# Fitting a nanobody to a DUF2795 protein

How does a binder grip a surface where oily and polar side chains lie side by side? This site, on a DUF2795 domain-containing protein from Gammaproteobacteria, mixes methionines and alanines with threonines, serines and lysine across helices and loops. Covering nonpolar groups is generally favorable, but polar groups that lose their water need new partners.

Target sequence: MTQGIGGKSPATITPYLKGIDFPANREMLVDQARGNGADSSVIETIGKLPDKDYENMADVMACYSET

Starting nanobody (VHH): QVQLQESGGGLVQAGGSLTLSCAVSGLTGSIEMMGWFRQAPGKEREFVAAILWIDGDTYYTDSVKGRFTISRDNAKNTVFLQMNSLKPEDTAVYYCAALLLRRDPSSGELVAQLYWGQGTQVTVSS

Predicted structure:
Amino acid sequence: MTQGIGGKSPATITPYLKGIDFPANREMLVDQARGNGADSSVIETIGKLPDKDYENMADVMACYSET
Amino acid sequence: QVQLQESGGGLVQAGGSLTLSCAVSGLTGSIEMMGWFRQAPGKEREFVAAILWIDGDTYYTDSVKGRFTISRDNAKNTVFLQMNSLKPEDTAVYYCAALLLRRDPSSGELVAQLYWGQGTQVTVSS
Repeated sequence: MTQGIGGKSPATITPYLKGIDFPANREMLVDQARGNGADSSVIETIGKLPDKDYENMADVMACYSET
Repeated sequence: QVQLQESGGGLVQAGGSLTLSCAVSGLTGSIEMMGWFRQAPGKEREFVAAILWIDGDTYYTDSVKGRFTISRDNAKNTVFLQMNSLKPEDTAVYYCAALLLRRDPSSGELVAQLYWGQGTQVTVSS
């Protein structure tokens, strides 16, 4: 029934953060993603971010360089 | 192997224009964001511009607003930076960056990773 094109389509993060108000910390990003219907794998990926204040979406995405 | 190919750099007079491009090859996931950073001699690499891949939203550092425009071609996995009204202080090596998401085939976990191009020199003469 649910059709995510075979279930394991390439994932994305940024649409699940639509509506976020910056500056935002990690908890706010997670809450926004939950409210936008993100599944557990997206939530886990956001949860790996450093807990700091983010100024914009580019700032959020750049922090993944540390993995 | 994921690789970022930059092109379009060069020497230009102040007030001139250049267009940088960067294409991703070897993609094994999806692009979340692409952008440009730059590094002048003796300085730290600094953010210039970024574009969110799905929505197309853009971000710029203050010193380039109104002069630089980032855009993308989704079908070609390519990002562009149009640089107008160039100034000597824009002289730097410009690096393309891409944030990719993929699923690790061995663990099944979602992995986000930032990839970098090799850089292209932009020199603005007065």

Nothing here is measured: the structures and outcomes all come from a model that predicts structure. Residues are numbered sequentially along each chain, without an antibody scheme, and CDR1 to CDR3 are the nanobody's binding loops. Every mutation is in the nanobody, and each mutant is compared with the template, the best design so far, which changes only when a mutant scores above it.

## Y59N

Can a small amide replace an aromatic ring in CDR2?

Prediction: The modelled interface deteriorates. Y59 rests against target M57, and the mutant cannot be placed reliably. Asparagine probably offers the methionine too little nonpolar surface.

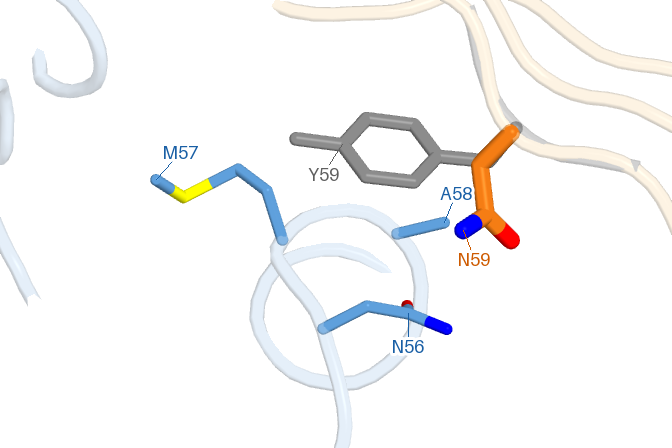
Y59N laid onto the template's pose, with the old side chain gray, the new one orange and target N56, M57 and A58 blue. Dashes in these pictures mark polar contacts in a single prediction; the text goes by what most predictions agree on, which may be fewer bonds.

## D55S

What happens when a CDR2 aspartate becomes a neutral serine?

Prediction: A large predicted loss follows. D55 forms a salt bridge with target K18, which serine cannot reproduce. The mutant's placement is uncertain, suggesting that the charge pair helps orient this template.

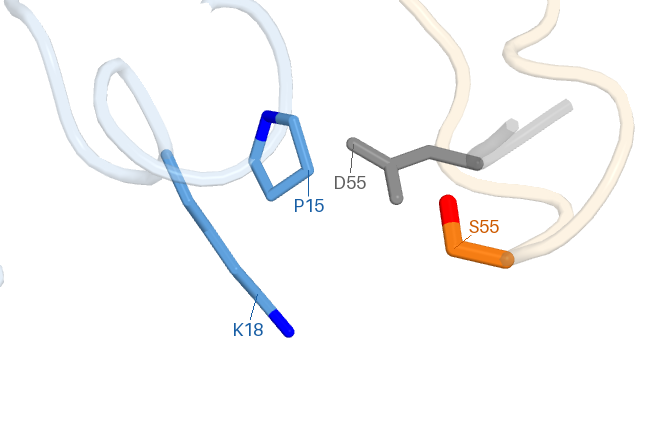
D55S beside target P15 and K18.

## L110V

How does CDR3 respond to a shorter hydrophobic side chain?

Prediction: The mutant scores below the template. L110 lies against target A11 and V42, whereas no dependable binding mode emerges with valine. It may lack the reach to fill that space.

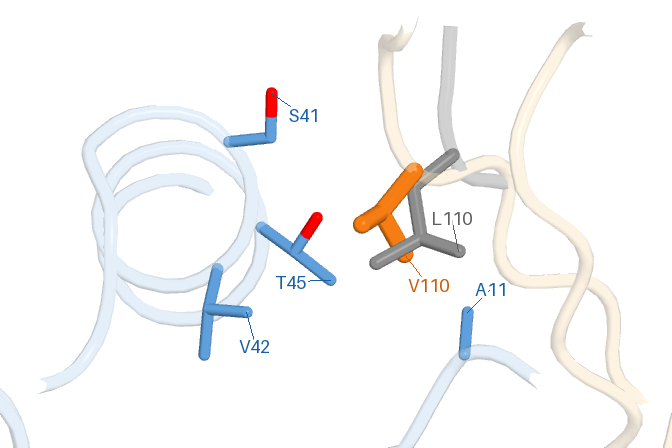
L110V with target A11, S41, V42 and T45.

## Y59W

What does a larger ring do at this CDR2 position?

Prediction: It brings a predicted loss. The tyrosine's contact with target M57 gives way to an uncertain pose. Since asparagine also falls short, tyrosine's particular size and shape seem to matter.

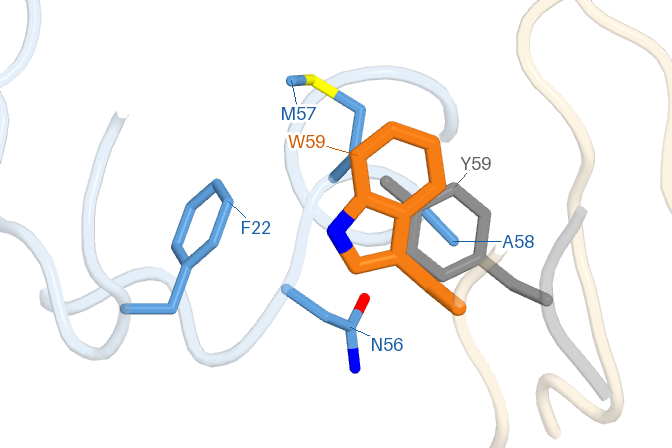
W59 of the Y59W mutant near target F22, N56, M57 and A58.

## L110Q

Does polar glutamine suit this part of CDR3?

Prediction: The modelled interface deteriorates, and the pose is unreliable. Target A11 and V42, the leucine's partners, have no side-chain groups to hydrogen bond with an amide. Together with valine, this suggests a need for both reach and nonpolar character.

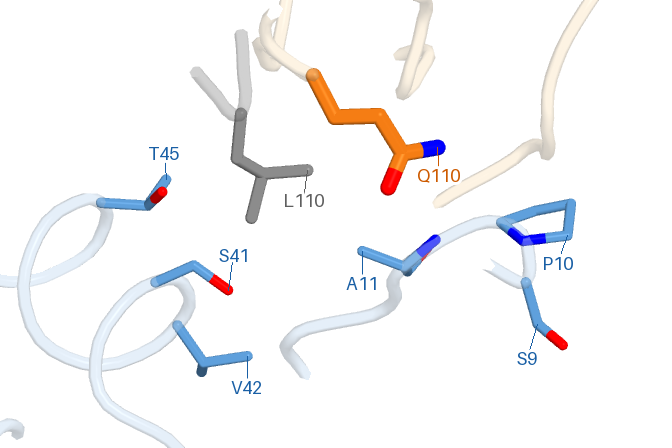
L110Q overlaid on the template's pose, near target residues including A11, V42 and T45.

## L101H

Can histidine stand in for another CDR3 leucine?

Prediction: This mutant scores below the template. L101 nestles against the target loop at A11, T12 and I13. The mutant has no trustworthy pose, perhaps because a flat, polar ring fits that loop poorly.

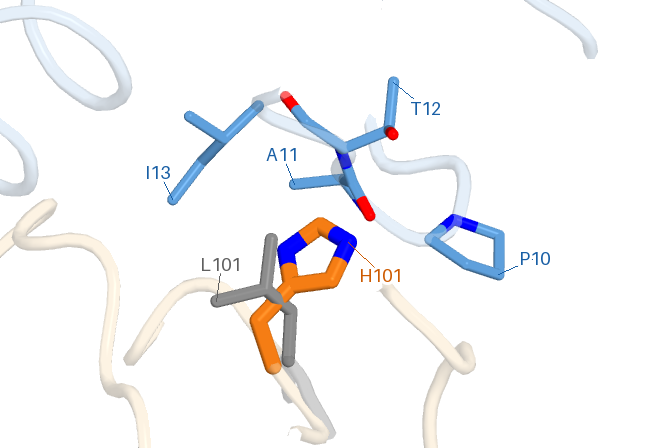
L101H laid onto the template's pose beside target P10, A11, T12 and I13.

## L114S

What if a leucine late in CDR3 becomes small and polar?

Prediction: The result is about level, so the template stays. Leucine's contact with target S65 is exchanged for hydrogen bonds to the backbone of target M61 and Y64. Binder I54, Q113 and W116 also pick up target T12, E66 and A62, respectively, which may help offset the lost packing.

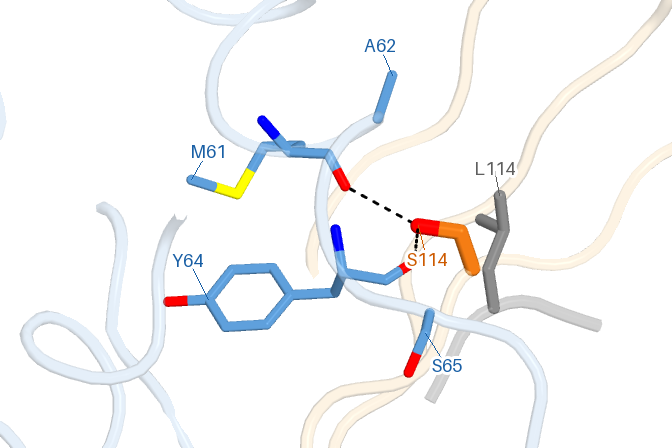
L114S among target M61, A62, Y64 and S65.

## E109P

How does rigid proline fare in place of a CDR3 glutamate?

Prediction: Little changes, and the mutation is not kept. The salt bridge from E109 to target K48 disappears, and proline finds no lasting partner. Unlike the bridge from binder D55, this one appears dispensable.

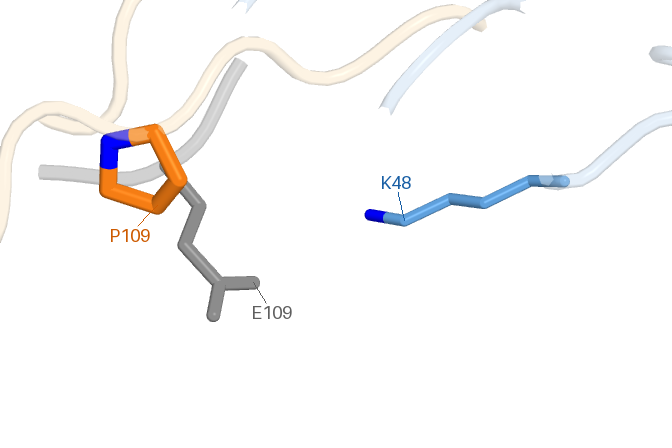
E109P and target K48.

## S107T

Does an extra methyl group in CDR3 matter?

Prediction: The mutant roughly ties with the template, which is retained. Neither serine nor threonine touches the target consistently, the likely reason for the tie.

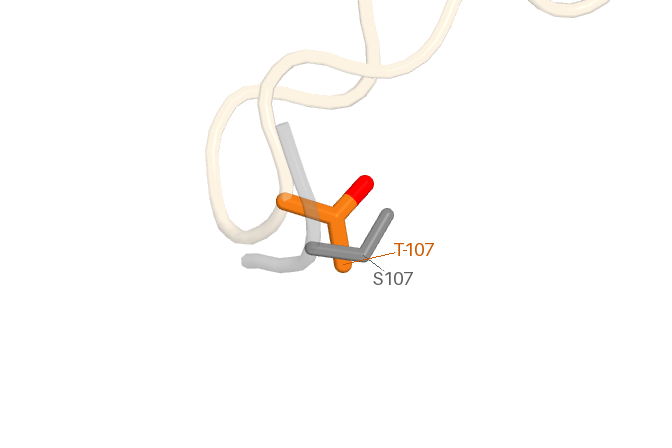
S107T, with no target residue near enough to draw.

## M33W

What follows when a CDR1 methionine becomes tryptophan?

Prediction: The modelled interface deteriorates sharply. M33 meets target M61, a pairing of two flexible, nonpolar chains. The mutant cannot be positioned with confidence, plausibly because the rigid double ring is too bulky.

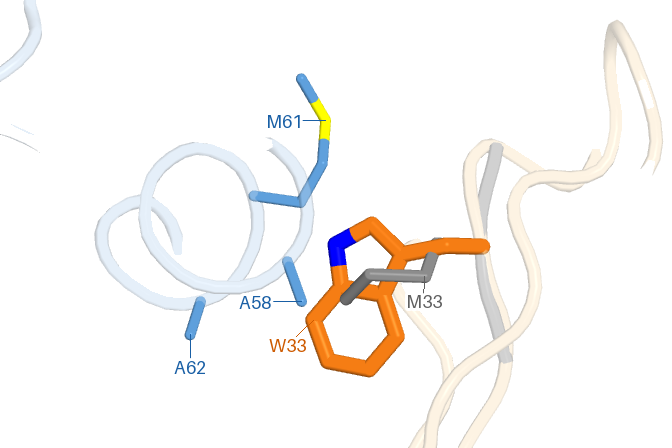
M33W superimposed on the template's pose, with target A58, M61 and A62.

## L114M

How does unbranched methionine compare with leucine in CDR3?

Prediction: It gives a predicted gain, and L114M enters the template. M114 keeps the contact with target S65 and adds target A62, while binder R103 gains a hydrogen bond to target S9. A longer, flexible chain may follow this surface better than leucine or serine can.

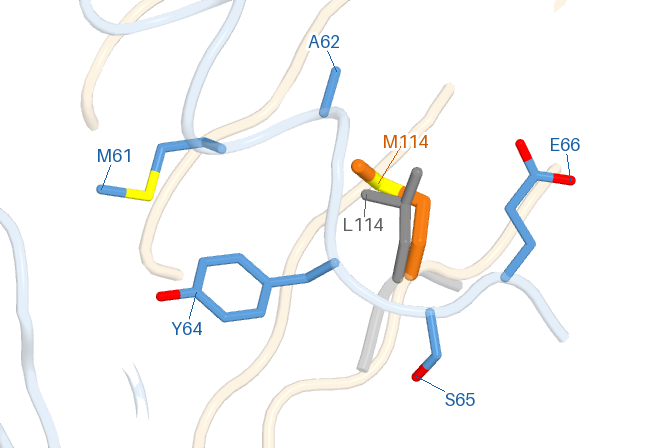
L114M against target M61, A62, Y64, S65 and E66.

## L52E

What does a negative charge do in place of this CDR2 leucine?

Prediction: The mutant scores below the template and is set aside. Both side chains touch target M57. Binder M33 trades target A58 for T14 and M57, and binder M114 reaches target M61, but binder R103 loses target K8 and S9. These mixed changes do not clearly explain the loss.

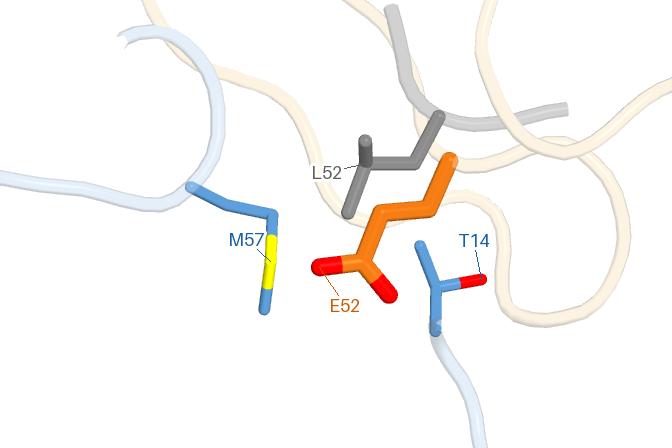
L52E near target T14 and M57.

## A112L

What happens when a CDR3 alanine grows into leucine?

Prediction: The modelled interface improves, and A112L joins L114M in the template. Alanine lies against target Y64, whereas leucine spans target I13, T45 and Y64, probably filling spare nonpolar space. The pose also shifts: binder M33 moves from target A58 to M57, binder M114 gains target M61 and Y64, and binder R103 releases target K8 and S9.

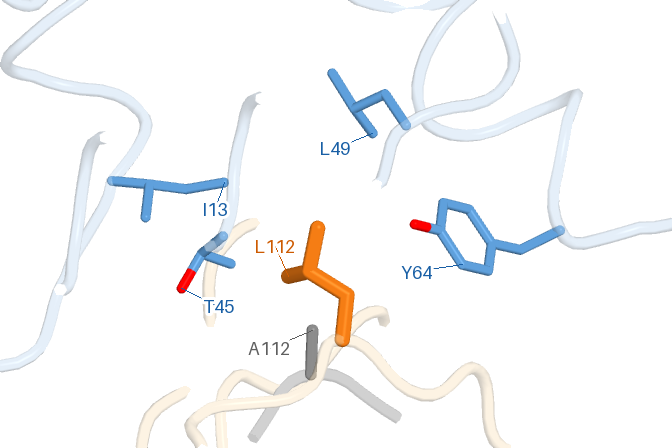
A112L with target I13, T45, L49 and Y64.

## L52E with A112L present

How does the same CDR2 glutamate fare on the updated template?

Prediction: Now it scores above the template and is carried forward. Position 52 touches target M57 before and after, while binder L110 gains target A11 and binder L112 loses target I13. These contacts do not account for the reversal, though the shift accompanying A112L may give glutamate more suitable surroundings.

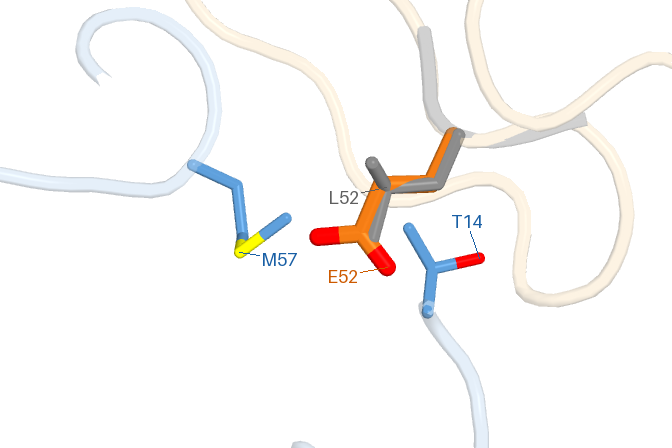
L52E beside target T14 and M57.

## G35I

What comes of giving a CDR1 glycine a branched side chain?

Prediction: The predicted loss is large, so glycine stays. G35 only grazes target M61, and isoleucine makes no stable target contact. Binder S30, E32 and M33 gain contacts, but binder F37, E52 and I54 lose target S65, M57 and P15, respectively. The added bulk may disturb how the nanobody sits.

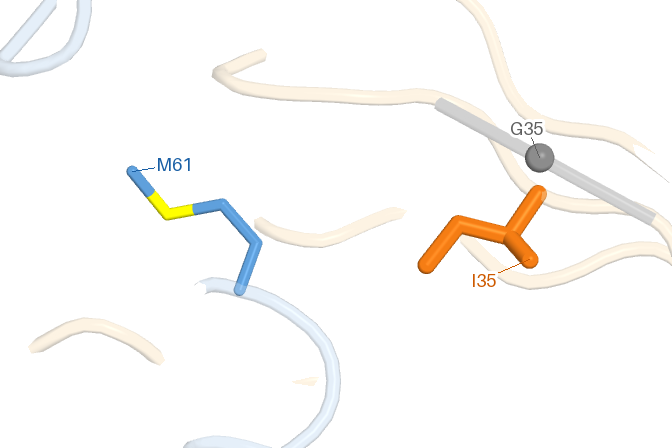
G35I and target M61.

## Y59R

Can positively charged arginine replace the CDR2 tyrosine?

Prediction: The mutant scores far below the template. Tyrosine covers target N56, M57 and A58. Of these, arginine keeps only A58, while forming salt bridges with target E55 and D59. Although binder S30 and M33 gain contacts, binder E32 loses its hydrogen bond to the backbone of target T14, and binder F47 and I54 lose target A58 and P15. New charge pairs apparently cannot repay the lost fit.

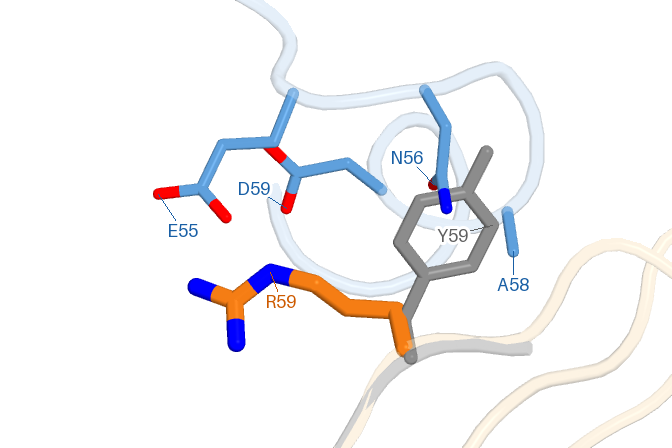
Y59R with the old binder laid onto the new pose, near target E55, N56, A58 and D59.

## What this target wants

The best design carries L52E, A112L and L114M. It scores far above the starting nanobody, and its interface is predicted with confidence.

Final sequence: QVQLQESGGGLVQAGGSLTLSCAVSGLTGSIEMMGWFRQAPGKEREFVAAIEWIDGDTYYTDSVKGRFTISRDNAKNTVFLQMNSLKPEDTAVYYCAALLLRRDPSSGELVLQMYWGQGTQVTVSS

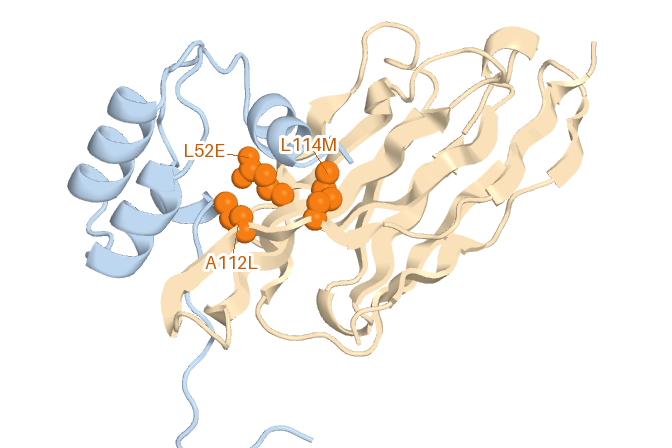
The final complex, with the target pale blue, the binder pale orange and the L52E, A112L and L114M side chains as orange spheres.

The predictions favor closely fitted nonpolar side chains. On the binder, that means methionine at 33 against target M57 and M61, tyrosine at 59 over target N56 to A58, and leucines at 101 and 110 near target A11. Binder L112 and M114 extend this packing around target Y64. Binder L99 also lies there, and binder S30 and E32 hydrogen bond to the target stretch from A11 to T14, though no mutant tests these three.

Charge is favored selectively. Binder D55 seems worth keeping, although its salt bridge is absent from the final model. Binder E109 appears replaceable, and E52 helps only once L112 is present. The predictions argue against added bulk at binder positions 33 and 35, histidine at 101, a shorter or polar residue at 110, and exchanging Y59 for an amide, a larger ring or a positive charge.